A methionine on one of the target's helices, with leucines, a tyrosine and charged loops nearby, marks the site considered here. The target is an ankyrin repeat domain-containing protein from Enterobacterales, and its partner is an 89-residue minibinder.

Target sequence: MKTLTDILKTKNTIEIEKFINENHVLEEDFYIDEVANIFHVVLLTKQYKSYEVARMLTKYFDINKQDKAGKTVLFYAVLMGNTEAVKFFISAGGDVSIKDNQGRKAADQITLLDLQNASSMSRVLLSAEK

Starting binder: SLMTAEEVRQKMRAINYFEREGPPSPRLFLLYLTDFIEALRELIENFDPSFEAEPGGFTLEELKEKLALVEEVAERTRKKVEEEEAAAQ

In silico complex, binder last:
Amino acid sequence: MKTLTDILKTKNTIEIEKFINENHVLEEDFYIDEVANIFHVVLLTKQYKSYEVARMLTKYFDINKQDKAGKTVLFYAVLMGNTEAVKFFISAGGDVSIKDNQGRKAADQITLLDLQNASSMSRVLLSAEK
Amino acid sequence: SLMTAEEVRQKMRAINYFEREGPPSPRLFLLYLTDFIEALRELIENFDPSFEAEPGGFTLEELKEKLALVEEVAERTRKKVEEEEAAAQ
Repeated sequence: MKTLTDILKTKNTIEIEKFINENHVLEEDFYIDEVANIFHVVLLTKQYKSYEVARMLTKYFDINKQDKAGKTVLFYAVLMGNTEAVKFFISAGGDVSIKDNQGRKAADQITLLDLQNASSMSRVLLSAEK
Repeated sequence: SLMTAEEVRQKMRAINYFEREGPPSPRLFLLYLTDFIEALRELIENFDPSFEAEPGGFTLEELKEKLALVEEVAERTRKKVEEEEAAAQ
């Protein structure tokens, strides 16, 4: 049986969108383990390298969806030091101001980065905080 | 293409964080770990001494140690996923 996670491995935008539409996949009907949205999969598995699949997914899923700890995909992208992913998620409507359940924002994770990544990440996040 | 040393560091940092604070979900974490294991194996199989010479680079032995650690984390995570799927039936 194919799941959305299985079809994502194909990295085929046309087939993935067809699966979503044919199976009437709704955001409230689909979570990975009840707490994580599809963008966490995109971030963690390199599926975002072309960004084409991830951009299409923004039509169907909320990029600002918080997991059970209140964290968005942006929080994890900053934690990983992945500045290119952060830029993409911001351009796709990611909200840098969302706080997790401990009152922390994605930008608060910069203290966990090395100096080179911290500088680049800080510029990207600061420019998005209007 | 092959992971860079920076990518290896980024992924290890995330694993350390998830082990300390808990991942968003065991199944998502397993997917991340499996992808990383395959990428590490490819990097090890195609290891070039120039990788070690880069600033912040890793020796082949360091990469093998990281692979073994990540494989242990993946095995624990796999068992947790199986337990949760069994309980959900």

All structures and binding effects here are computed, and none has been tested experimentally. Each design makes swaps in the parent sequence, the best binder so far. Residues belong to the binder unless marked as the target's.

Hypothetically, would A88Q, at a helix 4 position with no stable target contact, make binding worse or better?

Prediction: Neither. Glutamine also stays clear of the target, and the swap is dropped.

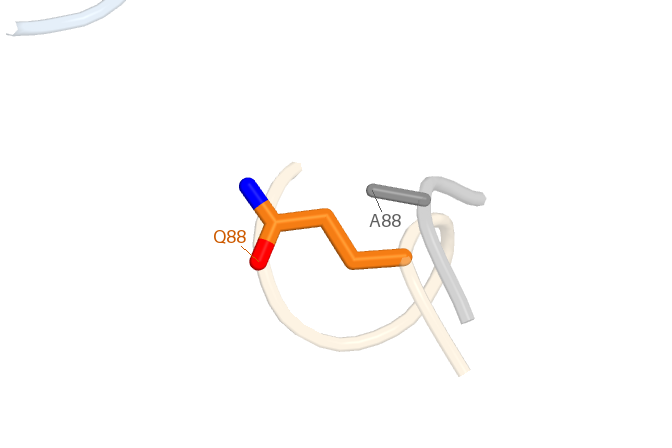
A88Q, with the old side chain gray and the new one orange; target residues, otherwise blue, are too distant to appear. Throughout, dashed lines are the polar contacts of just the one model drawn; the description keeps to bonds found in a majority of the models.

E7 in helix 1 grazes target K49. Is E7R expected to increase affinity?

Prediction: No; a decrease is expected. The design finds no reliable docking position, perhaps because arginine repels the lysine. E7 stays.

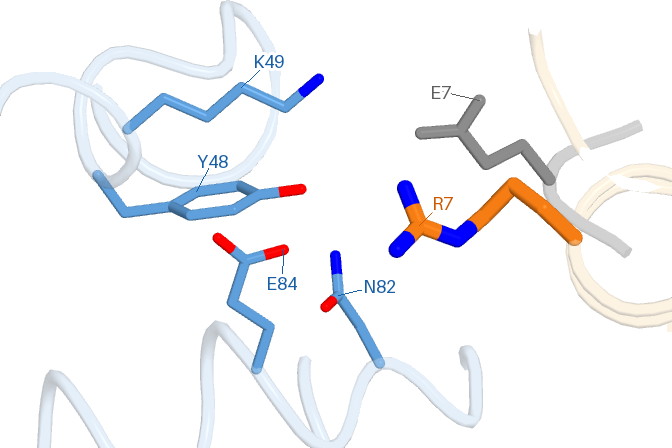
E7R with target Y48, K49, N82 and E84.

Y32 in helix 2 rests against target L44. What is the impact of Y32A on binding strength?

Prediction: Binding strength increases greatly. Alanine still meets target L44, while F18 now reaches that leucine and A14 reaches target M80. Removing the bulky ring probably lets the helices settle closer. This becomes the parent sequence.

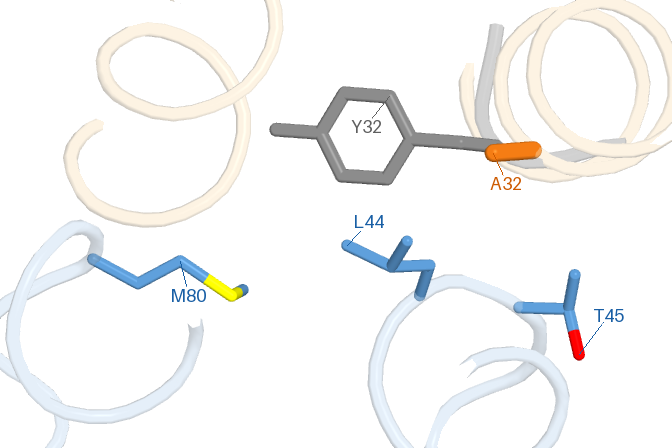
Y32A with target L44, T45 and M80.

L31 in helix 2 lies against target T5 and T45. How would L31Q affect complex formation?

Prediction: Complex formation is disfavoured. Glutamine only brushes target K9, and the lost packing apparently outweighs a new salt bridge from R13 to target D114. L31 stays.

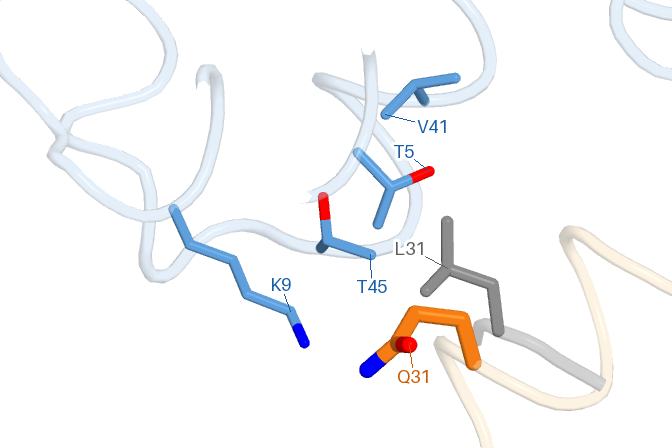
L31Q with target T5, K9, V41 and T45.

In helix 1, E6 skims target G81 and E7 forms a salt bridge with target K49. Would E6D+E7D make binding worse or better?

Prediction: Neither. D6 has no lasting contact and D7 keeps the bridge, suggesting that charge matters more than length at position 7. Neither swap is kept.

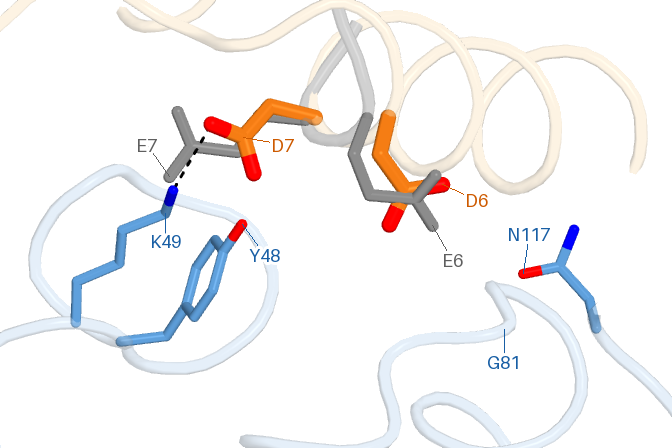
E6D+E7D with target Y48, K49, G81 and N117.

Loop residue P24 leans on target D67. Is P24Q expected to increase affinity?

Prediction: No; little change is expected. Glutamine hydrogen bonds to target D67 and the backbone of target K68 and A69, but may simply be trading away bonds to water. P24 stays.

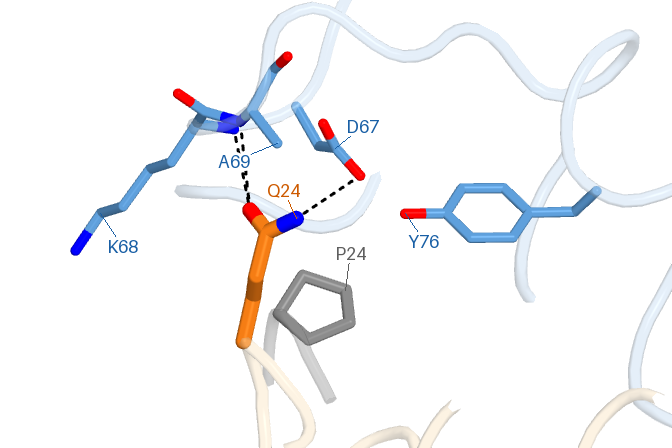
P24Q with target D67, K68, A69 and Y76.

L2, in the opening loop, brushes target K49. What does L2M do to binding strength?

Prediction: Binding strength is essentially unaffected. Methionine makes no persistent contact from this peripheral spot, and the parent sequence stands.

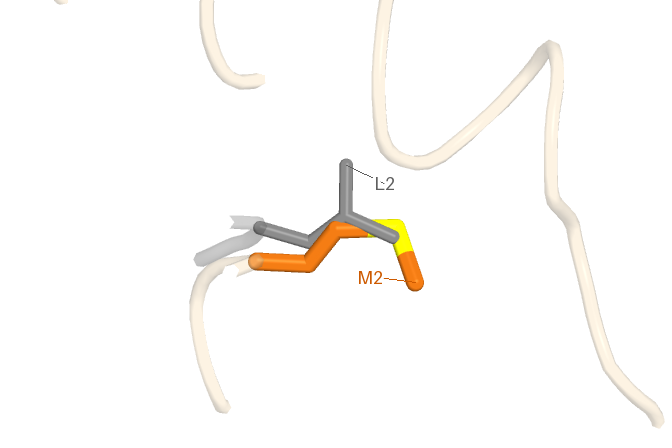
L2M, with no target residue near enough to draw.

R27 in helix 2 sits against target D33 in a salt bridge. How would R27K affect complex formation?

Prediction: Complex formation is about the same. Lysine loses the bridge but lies along target I32 and D33, which may compensate. R27 stays.

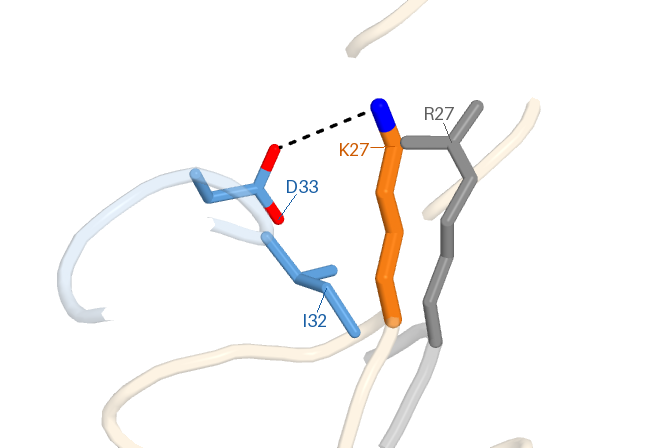
R27K with target I32 and D33.

L28 in helix 2 nestles against target V41 and L44. Hypothetically, would L28N make binding worse or better?

Prediction: Far worse. No dependable bound arrangement emerges, probably because a polar amide is a poor partner for these hydrophobic side chains. L28 stays.

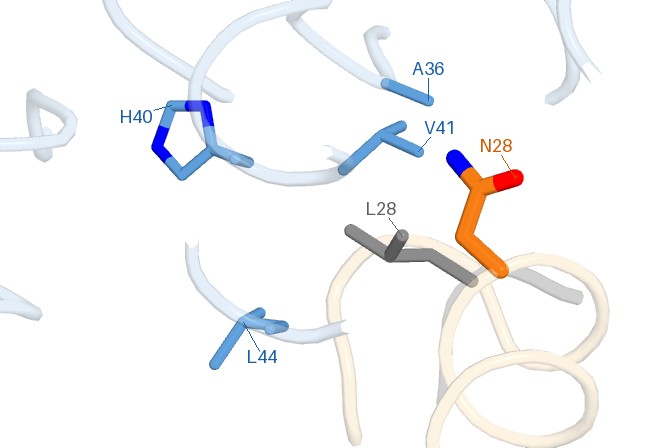
L28N laid onto the parent's pose, with target A36, H40, V41 and L44.

K11 in helix 1 hydrogen bonds to the backbone of target L44, and A39 in helix 2 grazes target Q47. Is K11Y+A39Q expected to increase affinity?

Prediction: Yes, an increase is expected. Y11 keeps the backbone bond and adds packing against target L44. Target K46 gains a hydrogen bond from Q39 and a salt bridge from E7. Either swap could be responsible, and both enter the parent sequence.

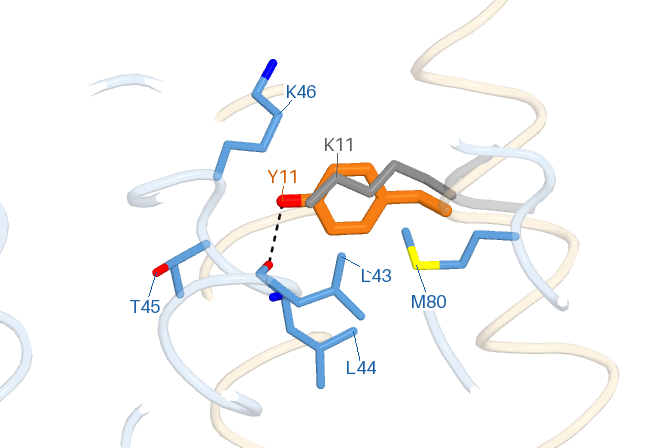
K11Y with target L43, L44, T45, K46 and M80.

Loop residue S25 touches and hydrogen bonds to target D33. What is the impact of S25N on binding strength?

Prediction: Binding strength increases. Asparagine only skims the target loop from D33 to A36, so its own contacts do not explain the gain. New packing of Y17 against target Y76 may contribute. N25 is carried forward.

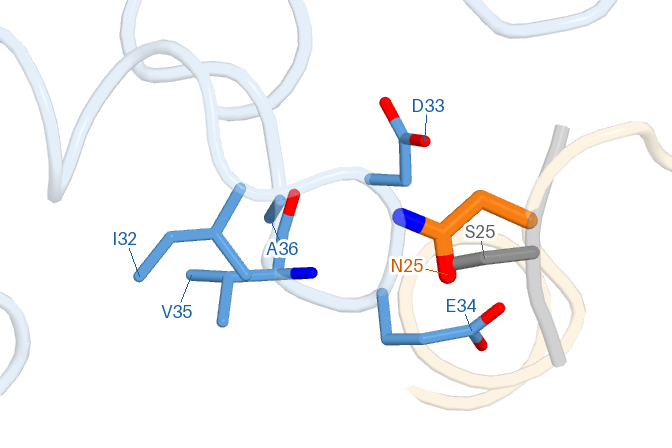
S25N with target I32, D33, E34, V35 and A36.

L28 contacts target H40, V41 and L44. Further along helix 2, D35 rests on target T45 and Q47, hydrogen bonding to the Q47 side chain and the target backbone at K46 and Q47. How would L28I+D35E affect complex formation?

Prediction: Complex formation is disfavoured. I28 meets target N37 and V41, leaving the leucine's other partners. E35 exchanges the hydrogen bonds for a salt bridge with target K9. Either loss could matter, and neither swap is kept.

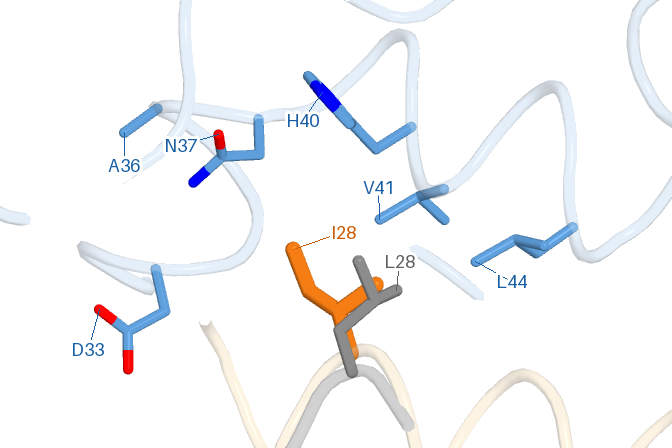
L28I with target N37, H40, V41 and L44.

Would D35E alone, replacing the aspartate bonded to target K46 and Q47, make binding worse or better?

Prediction: Worse. Glutamate again pairs with target K9 and loses the hydrogen bonds, so its extra carbon probably spoils their geometry. This swap could account for the preceding result, leaving the effect of L28I uncertain. D35 stays.

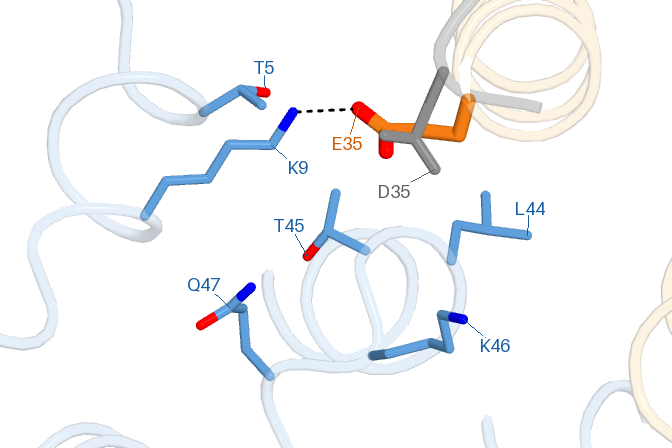
D35E with target K9, T45, K46 and Q47.

Y17 in helix 1 lies among target K71, Y76, L79 and L112, hydrogen bonding to the lysine, while N25 skims target D33 to A36. Is Y17F+N25S expected to increase affinity?

Prediction: No; little change is expected. F17 loses the hydrogen bond and trades target L112 for target F75, S25 meets target E34, and E21 pairs with target R104. Since N25S reverses an earlier gain, the swaps may offset each other. The parent sequence stands.

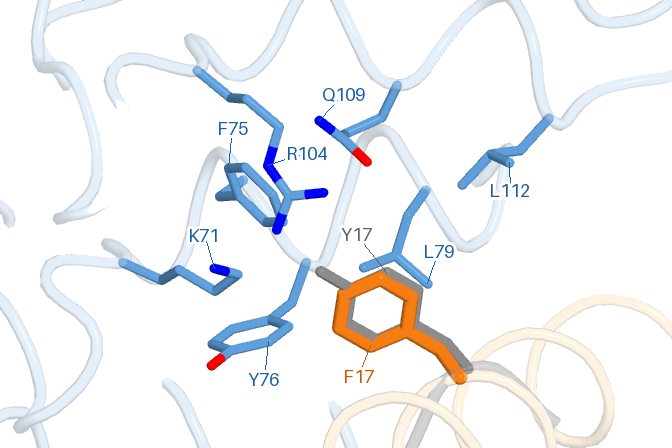
Y17F with target K71, F75, Y76, L79 and L112.

A14 in helix 1 sits against target M80. What does A14Q do to binding strength?

Prediction: Binding strength decreases sharply. Glutamine makes only glancing contact with target H40, L44 and M80, and Y17 loses target Y76. The larger side chain probably props the surfaces apart. A14 stays.

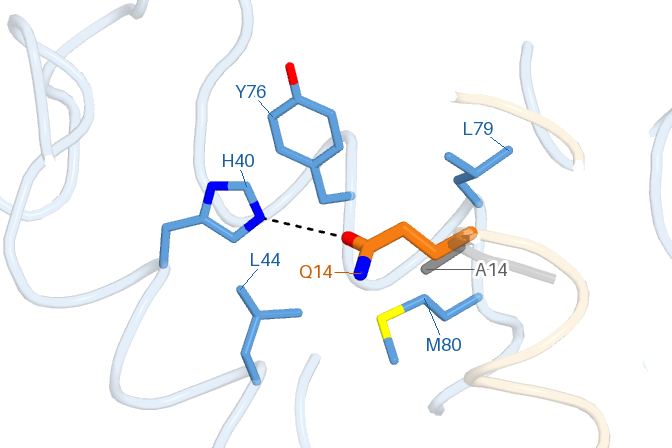
A14Q with target H40, L44, Y76, L79 and M80.

D35 hydrogen bonds to the target loop at K46 and Q47. How would D35Q affect complex formation?

Prediction: Complex formation is strongly disfavoured. Glutamine retains only the packing against target T45. It has glutamate's length without its charge, which may explain why it fares worse still. D35 stays.

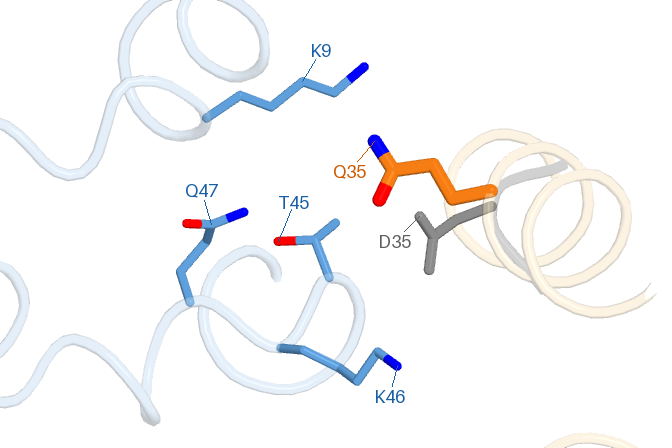
D35Q with target K9, T45, K46 and Q47.

E6 lightly touches target G81 and N117. Hypothetically, would E6Q make binding worse or better?

Prediction: Neither. Glutamine holds no regular contact, suggesting that this charge contributes little. The swap is dropped.

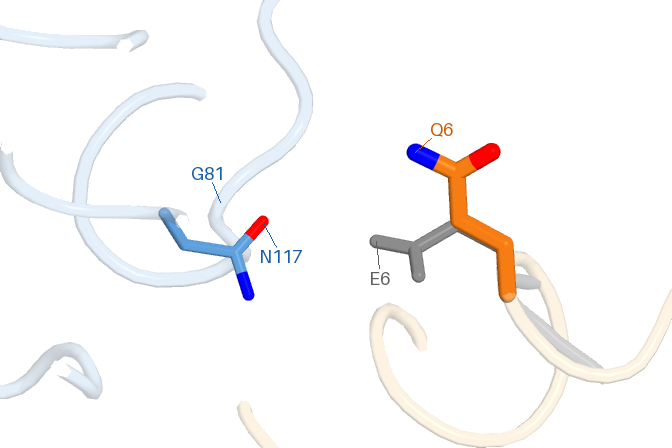
E6Q with target G81 and N117.

Y11 fits against target L44, T45, K46 and M80, now hydrogen bonding to the target backbone at K46. Is Y11R expected to increase affinity?

Prediction: No; a large decrease is expected. Arginine bonds to the backbone of target L44 but lacks the ring's packing, and D35 loses its backbone bond to target Q47. Positive charge beside target K46 may also be costly. Y11 stays.

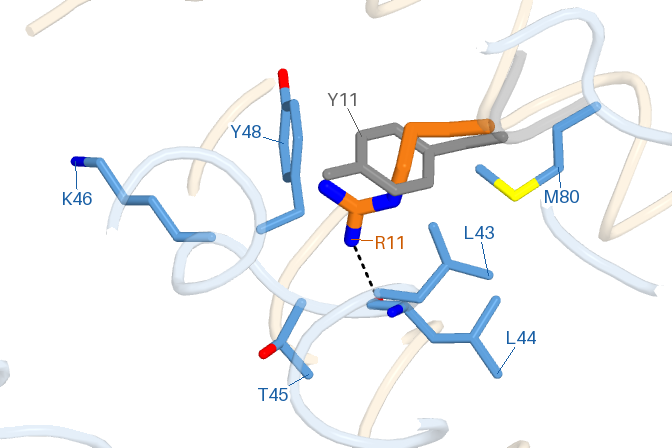
Y11R with target L44, T45, K46 and M80.

The best design overall carries K11Y+S25N+Y32A+A39Q and is predicted to bind far better than the starting binder.

Final sequence: SLMTAEEVRQYMRAINYFEREGPPNPRLFLLALTDFIEQLRELIENFDPSFEAEPGGFTLEELKEKLALVEEVAERTRKKVEEEEAAAQ

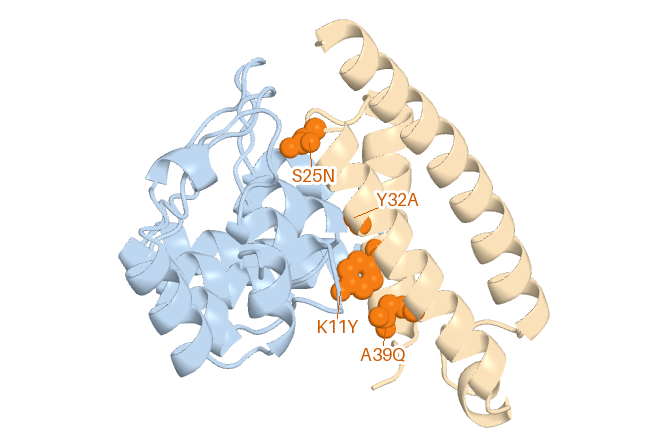
The final complex, with the target pale blue, the binder pale orange and side chains that differ from the start as orange spheres.

The predictions favour a binder that brings two helices snugly against the hydrophobic surface formed by target V41, L44, Y76, L79 and M80. Aromatic rings at binder positions 11, 17 and 18 and leucines at 28 and 31 supply the packing, while alanines at 14 and 32 appear to allow a close approach.

Around that core, they favour aspartate at 35 to hydrogen bond with the target loop at K46 and Q47, and an acidic residue at 7 facing target K46 and K49. Asparagine is favoured at 25, for unclear reasons. Q10, R13 and Q39 also make modelled contacts, though none is tested alone, and positions 2, 6, 24, 27 and 88 tolerate the swaps tried.

The predictions argue against bulk at 14 or 32, polar amides at 28 or 31, arginine at 7 or 11, and a longer side chain at 35, even one with the same charge.